Student: The target is a globin from Campylobacterales, with this sequence: MILQDTITRENIEQLVTLFYHQAMRDPLIGHFFILELGEDLEAEEWREHIDLLVNFWSTLFLDEKLYFSDPYGPHFTIVGLEDAHFTRWVELFTDTSHQVYTPKIATQFAQKGLAYAKDFMQRLSQGKDTSNLKSKTSWE

The starting minibinder is: MSREEITLEKFGGDEEYAEKFLRAIALLAKKISPERTQELFDAGLEIAEKGKHHEGLKLLLKELRKHYVMF

Folding the sequences together gives this model.
């Protein structure tokens, strides 16, 4: 295994793919992914979602303009998410980052993942507040 | 009746699933047409009314993950 010392779209895809291959097998968080996307990472739904995730990380690290949507809100549509799931996600993401990248680059991804997880957990507490939900369900 | 009230009723008073459903449809409304939004809203509630709460929500989440990252 050759650790990457630069960030490219190709090795971001390698990171994301390796991460979800491992995350699906995790006893604590794996069921969230299997329930929603299935067990086959090569299935169309998984490939489409992996591409979206690659766009997200590429926008953050490669000065690309591929993803601009809210990354936090969609997670509050998932039943049963708790702080422990975000903590476990960070552990797996950090481990995966160090499997793909040299320590300097892996630390950048890991620090970003941790920052997002902290923000998710803070928002999860706020997300149980349904004030203004009525204004958000209007479409015409 | 408001969409919030109809949703809770169709989910049989299950506040958690109703809340998640409403959040999902609100996010979809930002990305897809009003007509498609209404179609998914109605279809998801029809499934929920049959007691299949997770399946009703999953209908929306399937579309949602085409537009939003979900880690």
């Amino acid at each position: 295994m050759i650790l990457q010392d630069t960030i490219t779209r190709e090795n971001i895809e390698q990171l994301v793919t390796l991460f979800y291959h491992q995350a699906m097998r995790d006893p604590l968080i794996g069921h969230f992914f299997i329930l929603e996307l299935g067990e086959d990472l090569e299935a169309e739904e998984w490939r489409e979602h992996i591409d979206l995730l690659v766009n997200f990380w590429s926008t953050l690290f490669l000065d690309e303009k591929l993803y601009f949507s809210d990354p936090y809100g969609p997670h509050f549509t998932i039943v049963g998410l708790e702080d422990a799931h975000f903590t476990r996600w960070v552990e797996l993401f950090t481990d995966t980052s160090h499997q793909v990248y040299t320590p300097k680059i892996a630390t950048q991804f890991a620090q970003k993942g941790l920052a997002y997880a902290k923000d998710f957990m803070q928002r999860l507490s706020q997300g149980k507040d349904t004030s203004n939900l009525k204004s958000k369900t209007s479409w015409e | 009746m408001s969409r919030e009230e109809i949703t809770l009723e169709k989910f049989g008073g299950d506040e958690e699933y109703a809340e998640k459903f409403l959040r999902a449809i609100a996010l979809l409304a930002k990305k897809i047409s009003p007509e498609r939004t209404q179609e998914l809203f109605d279809a998801g509630l029809e499934i929920a009314e049959k007691g299949k709460h997770h399946e009703g929500l999953k209908l929306l989440l399937k579309e949602l993950r085409k537009h939003y990252v979900m880690f």

Tutor: All the structures and binding effects discussed here are computed predictions, not measurements.

Student: Is binding impaired by the binder mutations Q38Y, L57E and F71Q?

Tutor: Yes, predicted binding is severely impaired, so the starting design remains the current lead. Its terminal F71 sits among the target's L53, F56, W57, H75, W89 and F120, a largely hydrophobic pocket that probably suits glutamine poorly. But Q38, which hydrogen-bonds to target W139, and the peripheral L57 change too, and the variant cannot be placed reliably on the target.

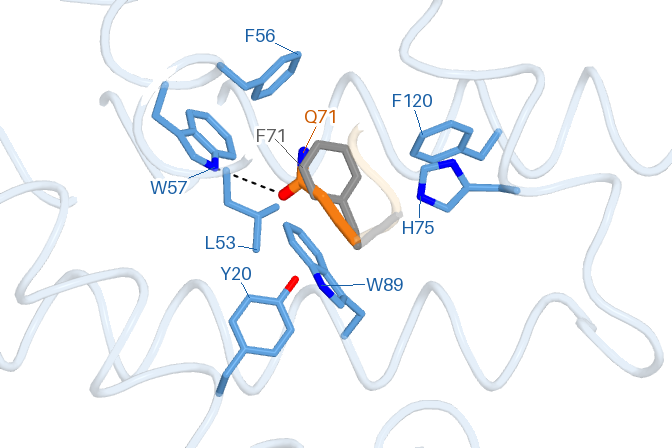
Binder F71Q with target F56, W57 and W89, showing the old side chain in gray, the new in orange and target residues in blue. Dashes in these pictures mark polar contacts in a single prediction; only those that persist from model to model count as bonds in the text.

Student: What happens to binding if we go with A26N and Q38R?

Tutor: It is predicted to improve, and this variant becomes the current lead. In binder helix 2, A26 rests against target K136, whereas asparagine meets target N132 and S135 and hydrogen-bonds to the N132 backbone. In helix 3, R38 loses glutamine's hydrogen bond to target W139. The new polar contact may explain the gain, but neither mutation is tested alone.

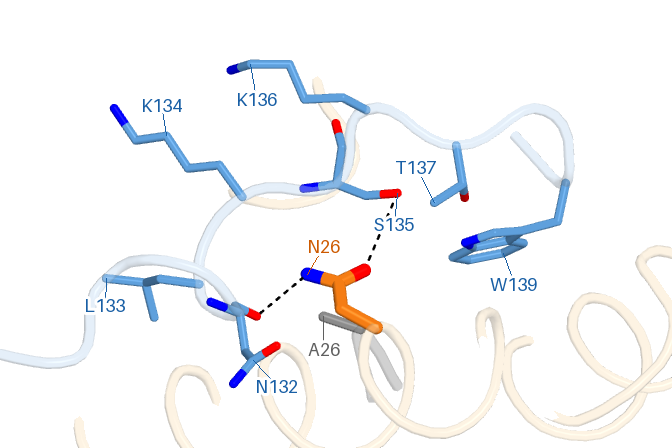
Binder A26N with target N132, S135 and K136.

Student: True or false: combining R23M, N26E and V69I strengthens binding to the target.

Tutor: False; modelled binding gets weaker. Binder M23 cannot make arginine's hydrogen bond to the target's D129 backbone, and E26 bonds to target S135 instead of N132. In the binder's tail, I69 keeps valine's partners. The lost helix 2 bonds could be responsible, though crowding by isoleucine is also possible.

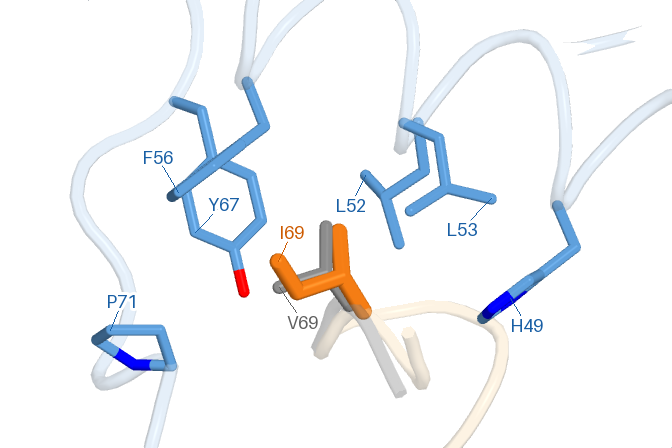
Binder V69I with target L52, L53 and F56.

Student: Is binding impaired by R65Y, M70T and F71H?

Tutor: Yes, badly, according to the prediction. In the current lead, R65 of helix 4 forms a salt bridge with target E36, M70 lies against target P74 and I78, and F71 fills the hydrophobic pocket. Removing the charge and making the tail more polar could both hurt, but no dependable bound structure emerges to show how.

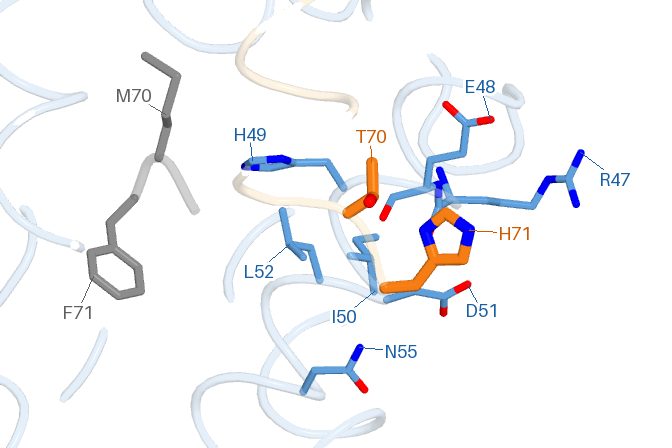
Binder F71H and M70T, laid onto the earlier design's pose, with target H49, I50 and L52.

Student: What happens if we go with N26T and M70L?

Tutor: Nothing really; predicted binding is roughly unchanged, and the current lead stays. Binder L70 keeps methionine's contacts and adds target H75, so another hydrophobic side chain seems acceptable. T26 loses the bond to target N132, while binder R3 and E4 gain bonds to the target backbone that may compensate.

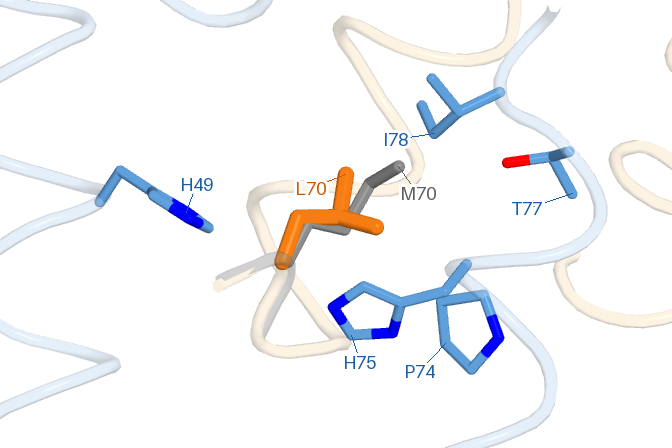
Binder M70L with target P74, H75 and I78.

Student: True or false: N26Q with V69L strengthens binding.

Tutor: False; computed binding gets much weaker. Binder Q26 retains the bond to target N132. L69 still touches target L52, L53 and F56, but loses target P71 and the backbone hydrogen bond to target Y67. Binder R65 also loses its backbone bond to target H49, so the longer leucine may be displacing the tail here.

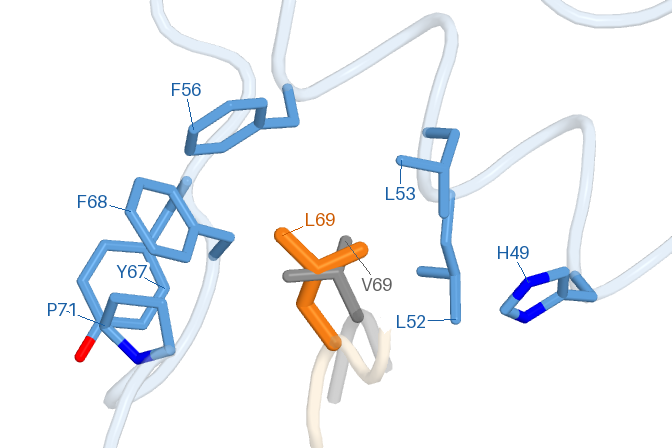
Binder V69L with target F56, Y67, F68 and P71.

Student: Is binding impaired by P34L and V69W?

Tutor: Yes, it is predicted to be impaired. In binder helix 3, L34 touches target W139 just as proline does. W69 leaves target L52 and reaches target W89, Y116 and F120. Since W89 and F120 also line the pocket for binder F71, the bulky tryptophan may compete for that space.

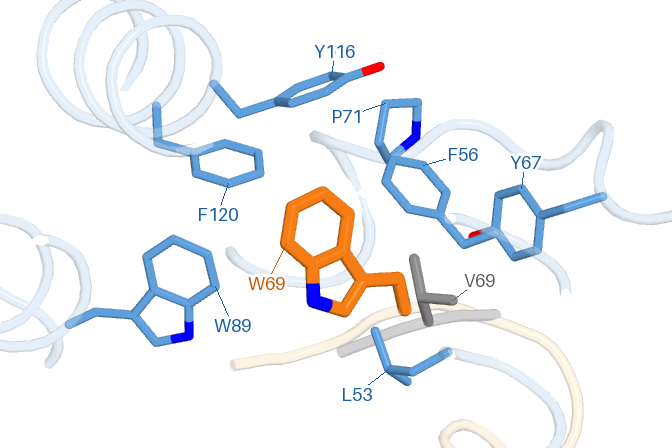
Binder V69W with target W89, Y116 and F120.

Student: What happens to binding with H67Y and M70F?

Tutor: It improves in the prediction, and both mutations join the current lead. Binder F70 keeps methionine's contacts with target P74 and I78 and adds packing against target H49, which may suit a flat ring. At the end of helix 4, the binder's Y67 makes a backbone hydrogen bond to target S69, which histidine only grazes. Either mutation could contribute.

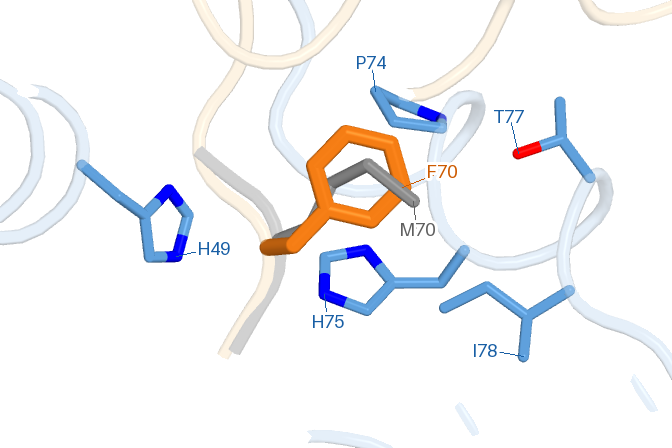
Binder M70F with target H49, P74 and I78.

Student: True or false: R36K with D42E strengthens binding.

Tutor: False; predicted binding is essentially unchanged, and neither is kept. Both helix 3 mutations preserve charge, and neither position has a lasting contact with the target before or after.

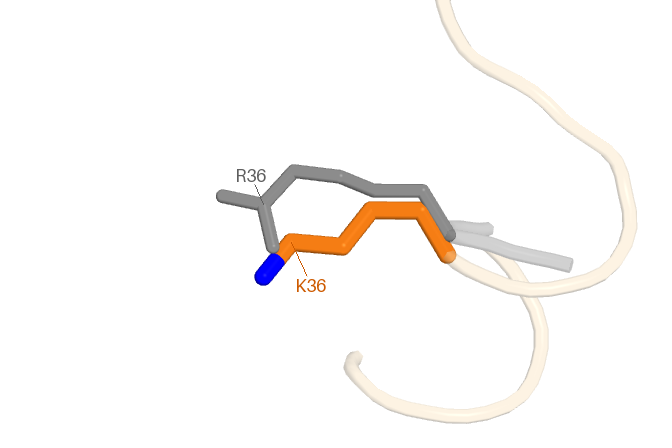
Binder R36K, with no target residue near enough to draw.

Student: Is binding impaired by D42N, K52S and L61H?

Tutor: Not at all; predicted binding is greatly enhanced, and all three enter the current lead. In binder helix 4, L61 only brushes target E36 and T77. Histidine, whose ring can donate and accept hydrogen bonds, bonds to both and also lies against target I78. Binder positions 42 and 52 make no steady target contact, so H61 offers a plausible explanation, though it is not tested alone.

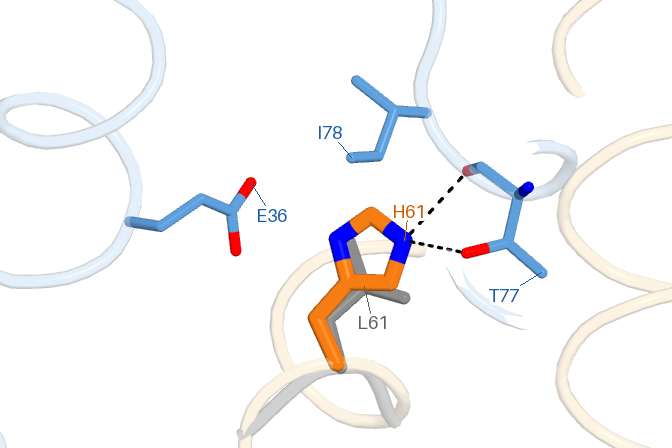
Binder L61H with target E36, T77 and I78.

Student: What happens if we go with K58N, H61Y and Y68R?

Tutor: Modelled binding gets far weaker. In the current lead, K58 bonds to the target's L35 backbone, H61 bridges target E36 and T77, and Y68 lies against target S69, D70 and P74. A shorter amide, a larger ring and a new charge could each disturb these contacts, but the variant's placement is too uncertain to say which does.

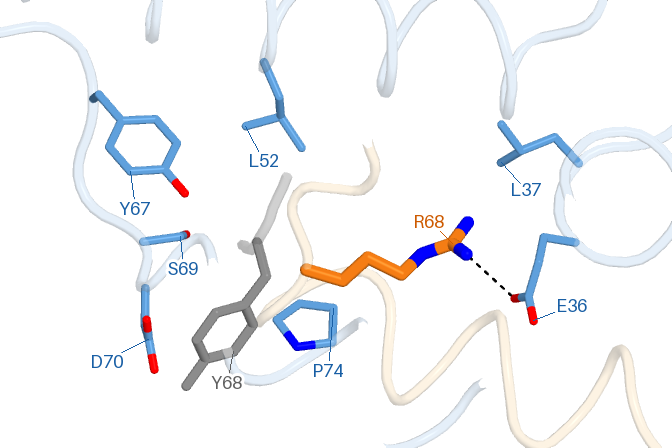
Binder Y68R with target S69, D70 and P74.

Student: True or false: R3P with Y68G strengthens binding.

Tutor: False; binding is expected to weaken. In binder helix 1, proline stays against target W139 and E140 but loses arginine's salt bridge to E140 and hydrogen bond to target T137. Binder G68 scarcely reaches the surface that tyrosine covers, and glycine may also make the tail too flexible.

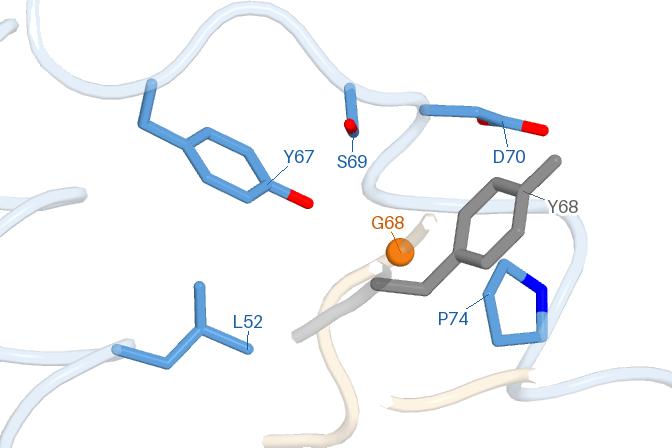
Binder Y68G with target S69, D70 and P74.

Student: Is binding impaired by R3K and F70Y?

Tutor: Yes, predicted binding is impaired. Binder K3 keeps the charge but loses arginine's bonds to target T137 and E140. Y70 retains phenylalanine's packing and adds hydrogen bonds to target T77 and the P74 backbone. Those might not repay the cost of taking its hydroxyl out of water, but the contacts don't settle the cause.

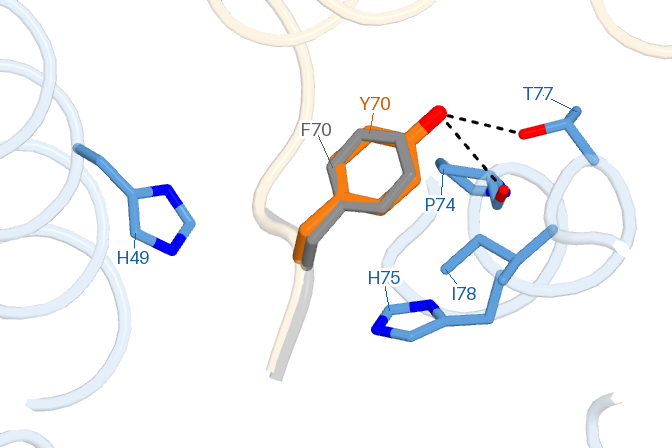
Binder F70Y with target P74, T77 and I78.

Student: What happens to binding with H54E and F70D?

Tutor: It drops sharply in the prediction. Binder D70 gains a hydrogen bond to target H49 and touches target H75, but gives up the packing against target P74 and I78. A small, charged side chain probably suits that nonpolar patch poorly. In helix 4, E54 settles against target L35, which histidine only skims, and its charge near target E36 may also hurt.

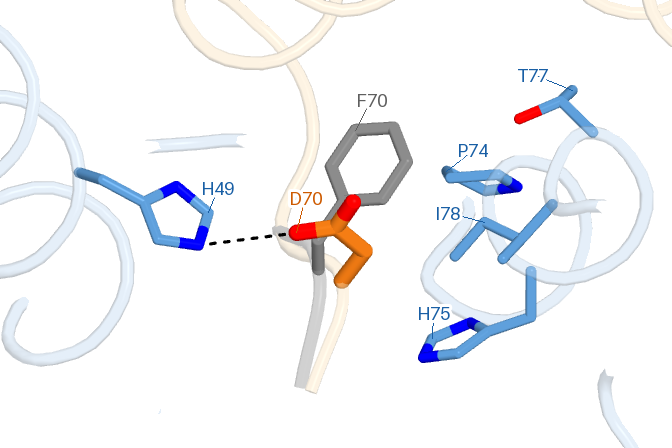
Binder F70D with target H49, P74, H75 and I78.

Student: True or false: combining N26A, R38Q and H61L strengthens binding.

Tutor: False; these returns to starting residues make computed binding much weaker. Binder L61 still touches target E36 and T77, but its side chain cannot hydrogen-bond to them. Q38 loses arginine's contacts with target W139 and E140, while position 26 makes little contact either way. This fits a role for H61's polar bridge without isolating it.

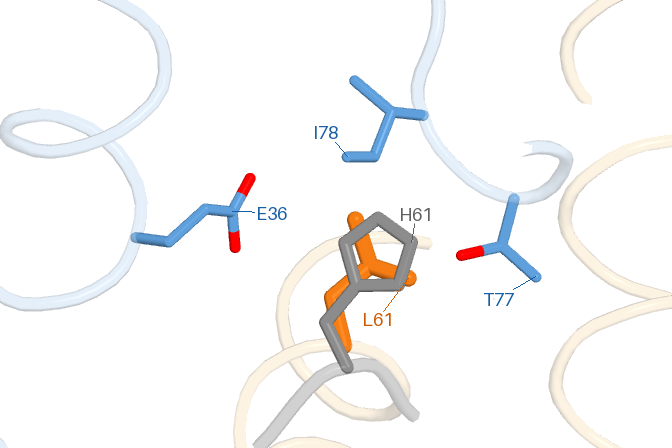
Binder H61L with target E36, T77 and I78.

Student: Is binding impaired by R3P and Y67H in the binder?

Tutor: No, it is predicted to be preserved, and the current lead stays. Binder P3 again loses arginine's polar bonds, while H67 keeps the backbone bond to target S69. Both positions seem tolerant, which indirectly points to Y68G for the earlier loss alongside R3P, and to M70F for the gain alongside H67Y.

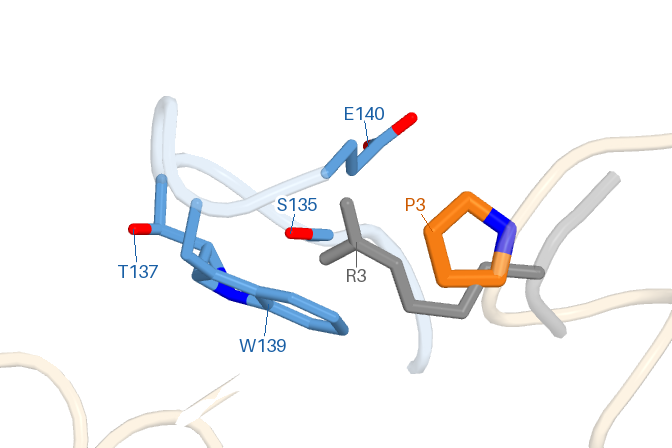
Binder R3P with target S135, T137, W139 and E140.

Student: What happens if we go with I6L and E19I?

Tutor: Very little; modelled binding is about the same, and neither is carried forward. Binder position 6, in helix 1, has no steady target contact with either residue. In helix 2, I19 loses glutamate's contact with target L133, and binder R3 also loses its salt bridge, suggesting that these contacts are dispensable.

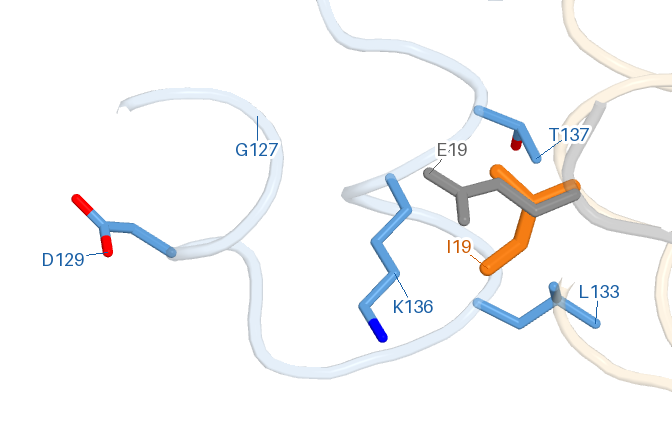
Binder E19I with target D129, L133 and K136.

Student: True or false: combining V69L, F70W and F71L strengthens binding.

Tutor: False; predicted binding gets far weaker. Binder L69 and W70 keep their predecessors' partners, and L71 stays in the pocket but no longer reaches target W57. That small change hardly explains so large a drop. The tail may need particular shapes as well as hydrophobicity.

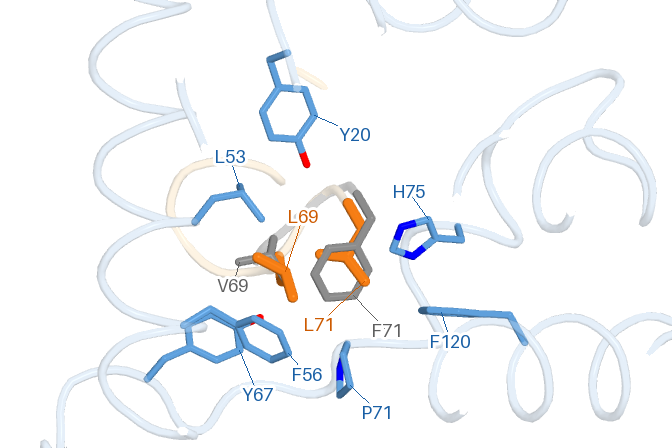
Binder F71L and V69L with target L53, F56, H75 and F120.

Student: Which design comes out best overall?

Tutor: The one carrying A26N, Q38R, D42N, K52S, L61H, H67Y and M70F. It is predicted to bind far better than the start, with a confidently modelled interface. Its sequence is: MSREEITLEKFGGDEEYAEKFLRAINLLAKKISPERTRELFNAGLEIAEKGSHHEGLKLLHKELRKYYVFF

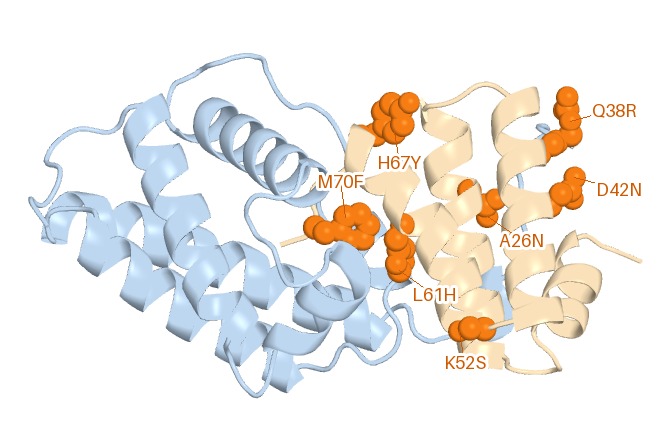
The whole final complex, with the target pale blue, the binder pale orange and side chains that differ from the start as orange spheres.

Student: So what does this target want from a binder?

Tutor: The predictions favor a closely fitting hydrophobic tail, though grouped mutations make each preference an inference. That means a compact valine at binder position 69 against target L52, L53 and F56, phenylalanine at 70 against target P74 and I78, and phenylalanine at 71 in the pocket containing target W57, W89 and F120. The tail's backbone bonds to target H49, Y67 and H75, and tyrosine at binder position 68 covers the adjoining surface.

On helix 4, they favor polar partners: histidine at 61 to bridge target E36 and T77, and arginine at 65 to pair with target E36 and E45. Helices 2 and 3 surround target W139, while binder positions 3, 6, 19, 36, 42 and 67 appear more forgiving.

They argue against enlarging binder position 69, stripping the ring from 68, putting a polar or charged group at 70, or replacing H61 or F71. Extra contacts alone do not ensure better predicted binding; each side chain seems to need the size and polarity of its site.